A binder for this site has to cover exposed aromatic and aliphatic side chains, spread over helices and loops, while accommodating nearby arginines and backbone polar groups. The target is a thioredoxin-like protein from Agaricomycetes, and the binder is a 79-residue miniprotein with two helices. Every structure and binding outcome here comes from computation, with no experimental measurement behind it.

Target sequence: MNAILLRQAFRQTSRKANALTFQPVHSHRNALASAWQTANRSAGFRSSSVSKQQFLNASQEDFKKAISKEDSVVLVDFYADWCGPCKMLSPILEKLTDESADCRTGSGREVDLVTIDTDAHGELAAKYQVTALPTVIAFKDGEPADKFRGALPESEVRKFLERL

Starting binder: SDEEEEREDRKLKRFYEGQFEWWYGIWDELRRALERGVSEENREMYELYYRFAKPSLKELDRRLDAVEERLEAIERRRQ

In silico complex, binder last:
Amino acid sequence: MNAILLRQAFRQTSRKANALTFQPVHSHRNALASAWQTANRSAGFRSSSVSKQQFLNASQEDFKKAISKEDSVVLVDFYADWCGPCKMLSPILEKLTDESADCRTGSGREVDLVTIDTDAHGELAAKYQVTALPTVIAFKDGEPADKFRGALPESEVRKFLERL
Amino acid sequence: SDEEEEREDRKLKRFYEGQFEWWYGIWDELRRALERGVSEENREMYELYYRFAKPSLKELDRRLDAVEERLEAIERRRQ
Repeated sequence: MNAILLRQAFRQTSRKANALTFQPVHSHRNALASAWQTANRSAGFRSSSVSKQQFLNASQEDFKKAISKEDSVVLVDFYADWCGPCKMLSPILEKLTDESADCRTGSGREVDLVTIDTDAHGELAAKYQVTALPTVIAFKDGEPADKFRGALPESEVRKFLERL
Repeated sequence: SDEEEEREDRKLKRFYEGQFEWWYGIWDELRRALERGVSEENREMYELYYRFAKPSLKELDRRLDAVEERLEAIERRRQ
């Protein structure tokens, strides 16, 4: 399949298809969008000896517990089982956050992983305005710090971590 | 080096193109099904999957534009 032709077709058909379901069903005017501001660096570097953690197919309780952990960056991967690109990303995130991996953020923090099944936890996906799959949100000190949408190869995930 | 940068960007481009092709197939099928009408029992599922497909394609299209721009800049530097 020629991606150039598919991209052209998508651009043309997407314009015409706007009349079909013109607004997203969950069109949020972004009650939490302001949480994405890159305001003020308030925290200095901190080192932690705590082991890396992975909460795969996490409950809402596990999610809340994981993101409140200080001195770590928590990657929250919103996925779905039917999503092919999600399946490409998950092993990369699991590798980089495995206990044996010596992978840290650019600020030297440990990296934890939480994965959220959007079919099971639509309320969480809506709360964080997840509109593309996969979506990874990095939490720092209990707050969203940065995100990316769409699967990335390992080299690009590492670049993302360097910015945290 | 320009050679190494080009190699990495070409790998990245192929990575995004594969994902674009995958999402395009899903989006195109869902779009056609929704245009024809779906049973009420399937509507919620079709709308959910469609809701993710279009923004995913938009993000991939944006990333492909960025990679292609970088590859064009490398080519211009070599000529």

Each mutant is made from the best design so far and compared with it.

Does Phe52Met + Leu64Met tend to improve or spoil binding? It is predicted to spoil it. On the binder's second helix, Phe52 lies against target Trp82 and the loop from Val130 to Leu133, whereas methionine keeps only Trp82 and Leu133. Met64 still meets target Arg7, but binder Glu59 loses its salt bridge to target Arg149. Poorer loop coverage is a plausible cause, though the mutations are not separated here.

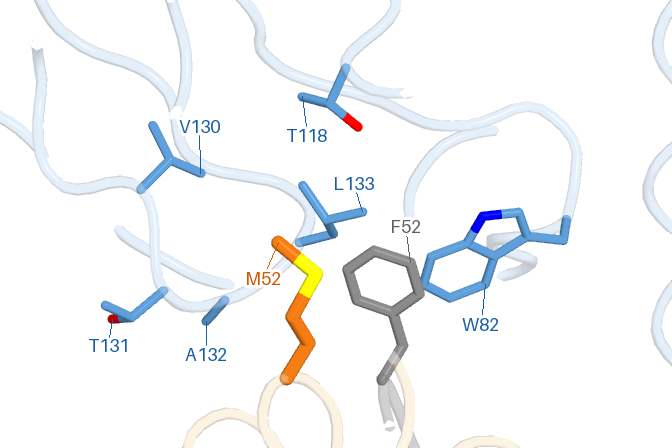
Phe52Met beside target Trp82 and Val130 to Leu133, with the old side chain gray, the new one orange and target residues blue. Throughout, dashed lines are the polar contacts of just the one model drawn; the discussion ignores those that don't recur across predictions.

Could Glu35Asp boost binding? No, predicted binding stays about level. Glu35, on the first helix, rests against target Leu20, which the shorter aspartate only grazes. That contact seems to contribute little.

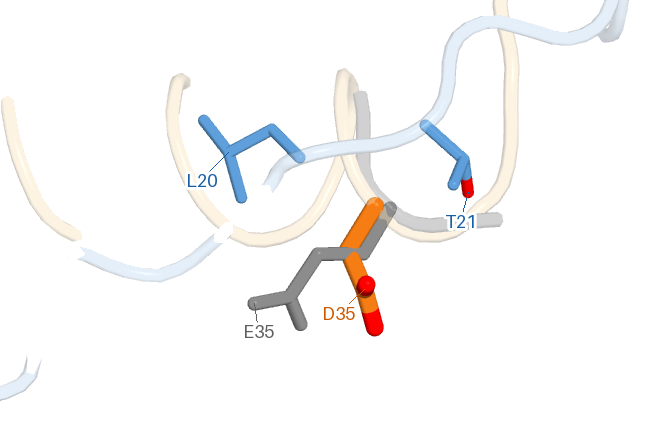
Glu35Asp near target Leu20 and Thr21.

How does Gln19Met compare with the best design so far? It is expected to underperform. Gln19, on the first helix, touches target Pro85 and Ala151 and hydrogen-bonds to the Ala151 backbone. Methionine lies against target Pro85 and Met88 but cannot replace that bond, and the binder shifts. The polar amide may help hold the starting pose.

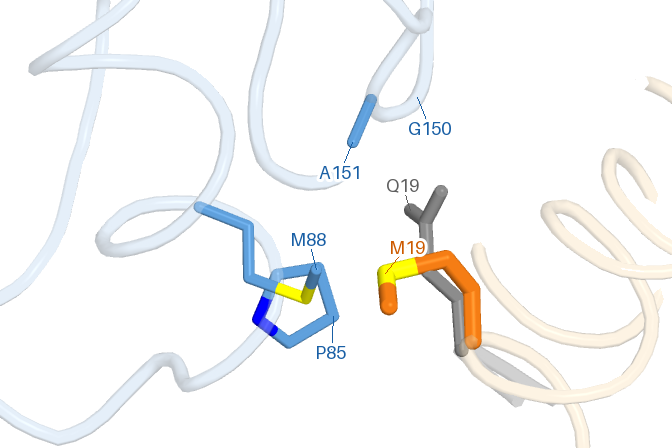
Gln19Met with target Pro85, Met88 and Ala151.

Is Gln19Asn + Arg51Tyr likely to help or harm? Modelled binding gets worse. Asparagine keeps an amide but is shorter, retaining target Pro85 and losing Ala151. Binder position 51 hardly reaches the target with either side chain. The pose moves, breaking the hydrogen bond from binder Tyr49 to target Trp82 and the Glu59 salt bridge. Neither mutation can be blamed alone.

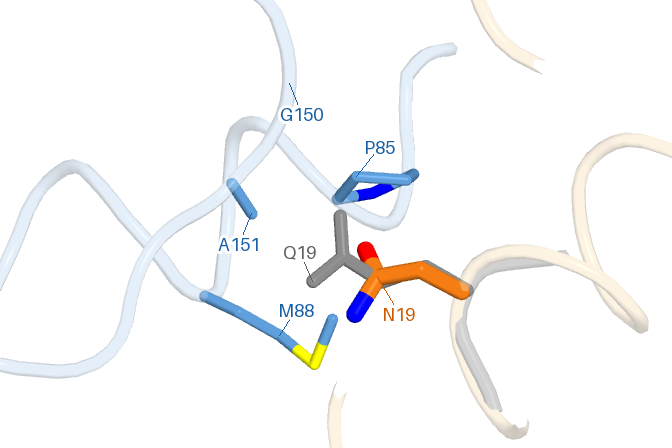
Gln19Asn with target Pro85 and Ala151.

Might Tyr24Arg strengthen binding? No, computed binding is roughly unchanged. The first-helix tyrosine covers target Leu6, Ala9 and Phe10, while arginine keeps only Leu6. As the pose shifts, binder Arg43, Leu48 and Pro55 pick up target Val25, Trp82 and Ala132, respectively, which may offset the loss.

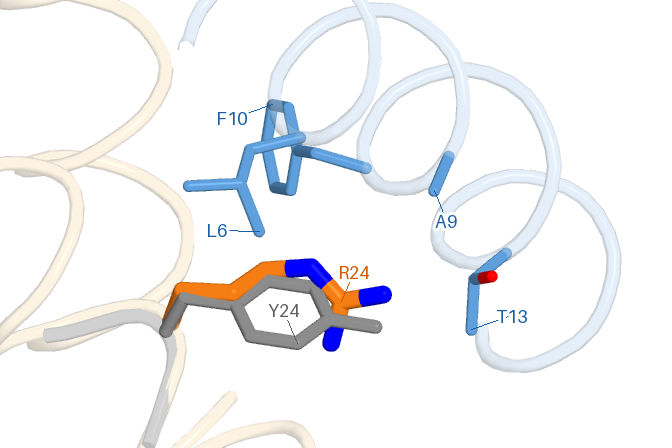
Tyr24Arg beside target Leu6, Ala9 and Phe10.

Where does Trp22Met + Tyr24Val + Phe52Tyr stand against the best design so far? It is predicted to fall far below it. Binder Trp22 ordinarily covers the target's stretch from Trp82 to Pro85. This mutant removes that ring and the one facing target Phe10, and adds a hydroxyl at position 52. Losing so much aromatic surface could be the trouble, but no reliable pose emerges to show it.

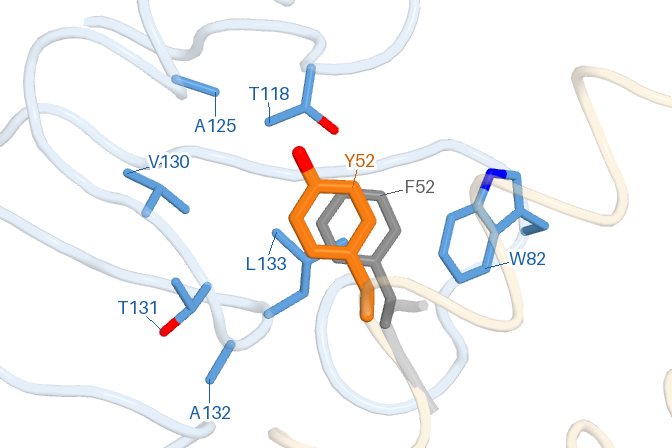
Phe52Tyr with target Trp82 and Val130 to Leu133.

Does Glu21Asp tend to improve or spoil binding? In the model it does neither. Shortening this first-helix acid keeps the charge and the contact with target Leu6, giving up only target Met1, which appears dispensable.

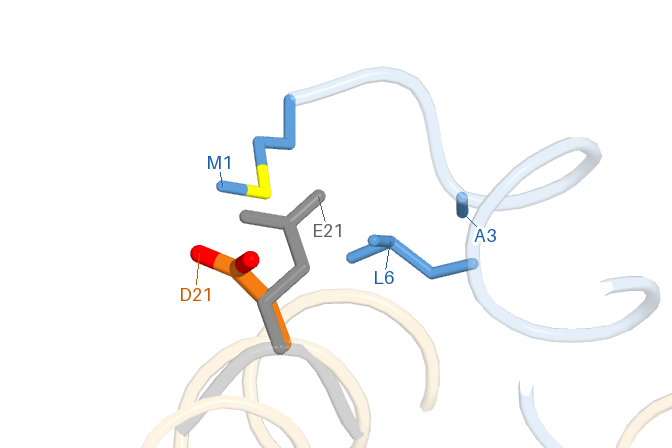
Glu21Asp near target Met1, Ala3 and Leu6.

Could Phe52Leu raise affinity? No, it is predicted to lower it. Like methionine, leucine retains target Trp82 and Leu133 but misses Val130, Thr131 and Ala132, and the salt bridge from binder Glu59 again disappears. This isolated change suggests that, in this pose, the loop needs the reach of a broad ring as well as hydrophobicity.

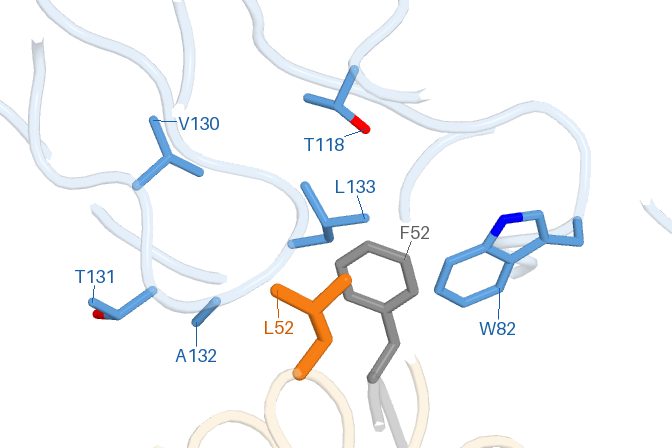
Phe52Leu against target Trp82 and Val130 to Leu133.

How does Trp23Tyr measure up? It is expected to do worse than the best design so far. The first-helix tryptophan spans target Trp82, Pro85 and Leu133. Tyrosine touches Cys83 and Pro85 and hydrogen-bonds to the Leu133 backbone, but gives up packing against Trp82 and Leu133, while binder Gln19 loses its bond to target Ala151. The new bond apparently cannot repay those losses.

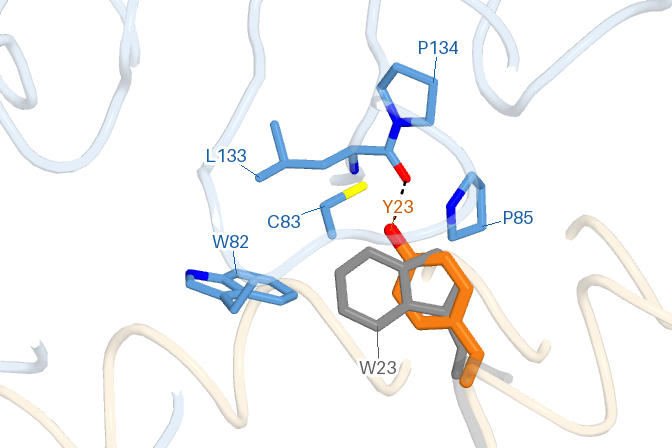
Trp23Tyr among target Trp82, Cys83, Pro85 and Leu133.

Will Glu68Ala help or harm? It seems to do neither to predicted binding. Alanine removes a salt bridge from the second helix to target Arg7. Binder Asp61 and Asp65 also pair with that arginine, probably making this acid redundant.

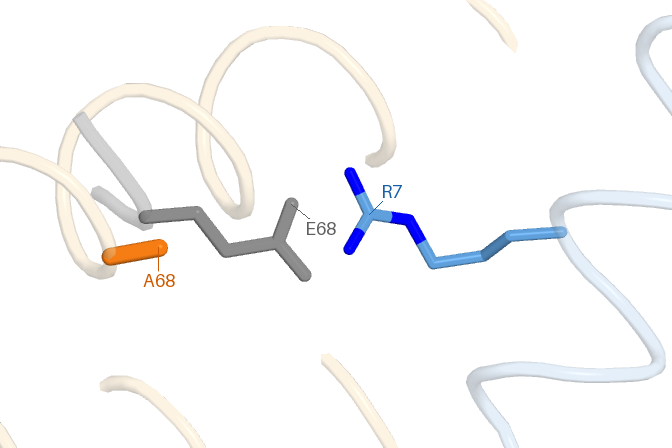
Glu68Ala near target Arg7.

Could Phe15Tyr + Phe20Ile + Trp22Phe boost binding? No, it likely reduces it in the model. On the first helix, Phe15 ordinarily meets target Met88 and Ala151 to Pro153, Phe20 meets target Leu6, Arg7 and Phe10, and Trp22 covers the Trp82 stretch. The mutant adds polarity at the first site and shrinks the side chains at the others. Its pose is too uncertain for contacts to explain the result.

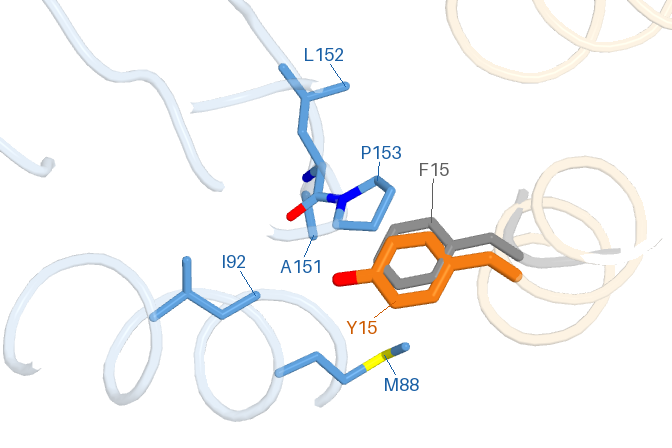
Phe15Tyr with target Met88 and Ala151 to Pro153.

How does Pro55Asp compare with the best design so far? It is predicted to outperform it by a wide margin, and is carried forward. Proline simply rests on target Thr131, whereas aspartate hydrogen-bonds to it and also reaches Ala132. Binder Trp23 gains target Cys83, and binder Tyr49 bonds to target Asp119. Besides these contacts, replacing a proline, which lacks a backbone NH, may steady the second helix.

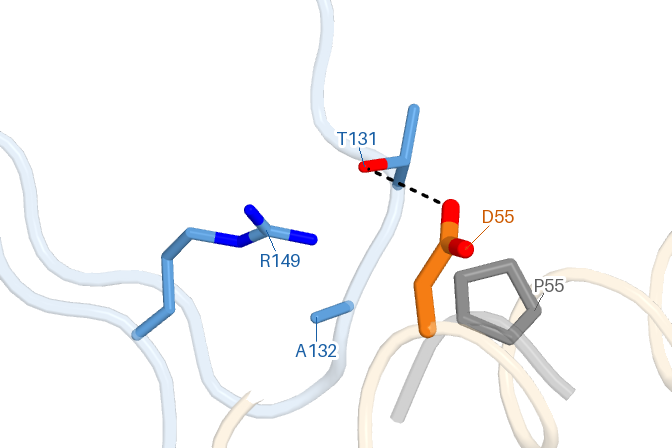
Pro55Asp beside target Thr131 and Ala132.

Does Gln19Asn + Trp27Tyr tend to improve or spoil binding? It is predicted to improve it, and both mutations are kept. On the first helix, Tyr27 preserves tryptophan's packing on target Phe10 and Thr13 and adds hydrogen bonds to Thr13 and the Ser14 backbone. Asn19 again keeps target Pro85 and loses Ala151. A hydroxyl plausibly suits the polar rim beside Phe10, but neither mutation is tested alone.

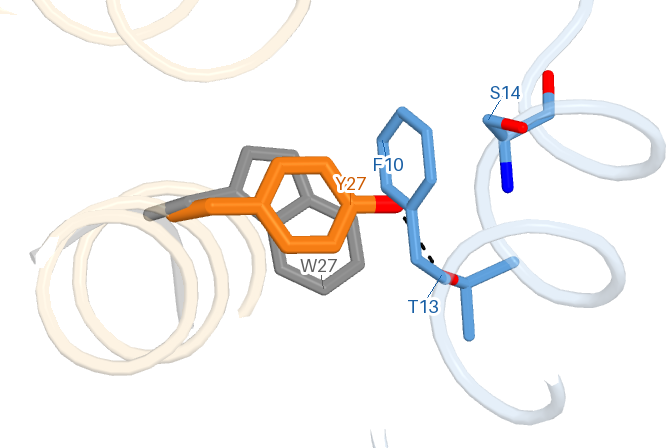
Trp27Tyr with target Phe10, Thr13 and Ser14.

Might Ser56Phe tighten binding? No, computed binding weakens. The small second-helix serine hydrogen-bonds to the backbone of target Leu133. Phenylalanine instead lies against target Trp82, Cys83 and Pro85, and the binder repositions, with its Leu12 leaving target Pro153 and Glu156 and its Phe15 moving from target Met88 to Leu133. With the neighboring binder residues unchanged, the new packing seems not to cover the cost.

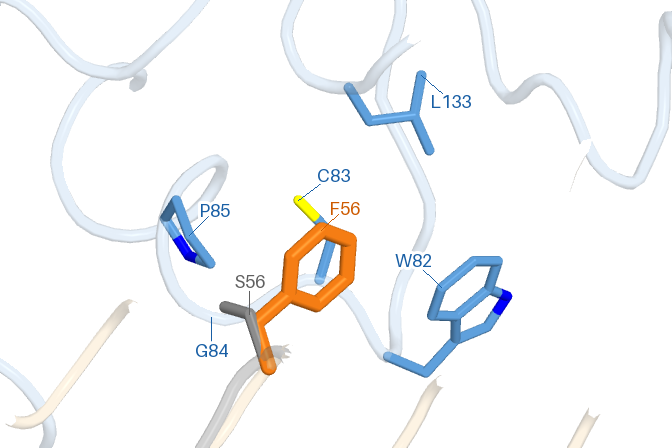
Ser56Phe with target Trp82, Pro85 and Leu133, the old binder laid onto the new pose.

How does Phe52Val + Asp55Glu + Ser56Phe fare against the best design so far? It is expected to outperform it, and all three mutations are kept. The pose shifts, and Phe56 again covers target Trp82, Cys83 and Pro85. Val52 sits on target Pro85 and Met88, away from the loop that Phe52 covered, and Glu55 has no lasting contact in place of the bond to target Thr131. Binder Phe15 now meets target Val130 and Leu133, and binder Tyr16 meets target Trp82.

Since Ser56Phe alone is unfavorable, the gain depends on one or both of its companions. Perhaps a smaller residue at 52, one helical turn away, fits the new pose better.

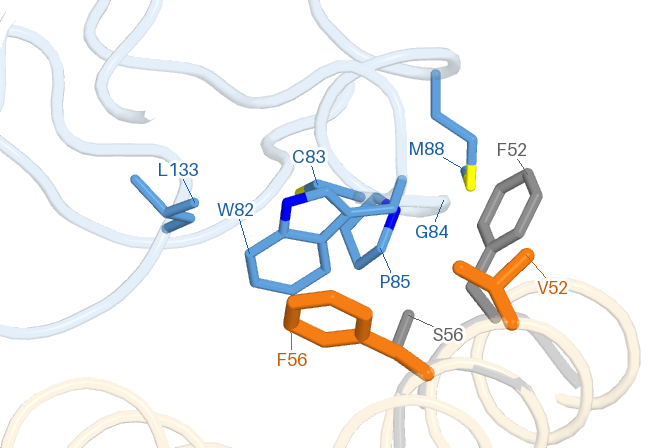
Phe52Val + Ser56Phe with target Trp82, Pro85 and Met88, the old binder laid onto the new pose.

Is Glu41Gln + Arg63Glu likely to help or harm? It is predicted to harm binding greatly. Both positions lie on the second helix, where Glu41 has no stable target contact and Arg63 now rests on target Trp82. Arginine can stack favorably on an aromatic ring, which glutamate does poorly. That explanation is tentative, because the mutations come together and no dependable pose results.

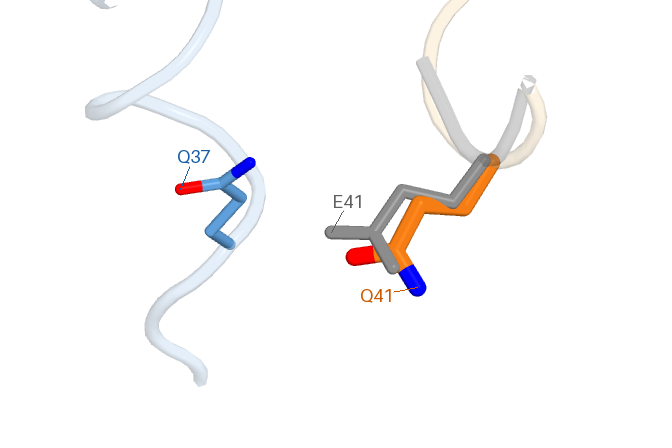
Glu41Gln with target Gln37, the mutant laid onto the earlier design's pose.

The best design overall differs from the start by Gln19Asn + Trp27Tyr + Phe52Val + Pro55Glu + Ser56Phe. It is predicted to bind far better, with a confidently modelled interface.

Final binder: SDEEEEREDRKLKRFYEGNFEWWYGIYDELRRALERGVSEENREMYELYYRVAKEFLKELDRRLDAVEERLEAIERRRQ

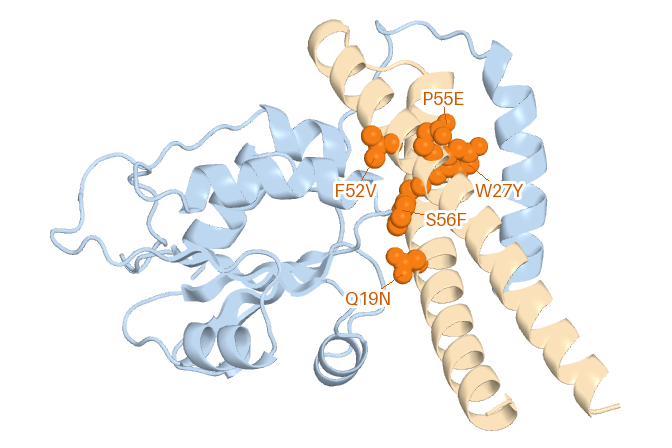
The whole final complex, with the target pale blue, the binder pale orange and the changed side chains as orange spheres.

The predictions favor aromatic coverage of two target regions. Around target Leu6 and Phe10, the binder presents Phe20, Tyr24 and Tyr27, whose hydroxyl can serve the rim at target Thr13 and Ser14. Around target Trp82, Pro85 and the Leu133 loop, it presents Phe15, Tyr16, Trp22, Trp23 and Phe56, supported by a small hydrophobic Val52 and by Arg63. Binder Asn19 and Trp23 hydrogen-bond to the target's Leu133 backbone. Binder Asp61 and Asp65 supply acids for target Arg7 and Arg11, although neither is tested by mutation.

In the starting pose, the models tolerate shorter side chains at binder positions 21, 35 and 68 and arginine at 24, and prefer aspartate to proline at 55. They disfavor methionine at 19, tyrosine at 23, replacing several aromatic residues with smaller ones at once, and, in the final pose, Glu41Gln + Arg63Glu. Positions 52 and 56 are best chosen together: the predictions favor phenylalanine at 52 with serine at 56 in the starting pose, or valine at 52 with glutamate at 55 and phenylalanine at 56 in the shifted one.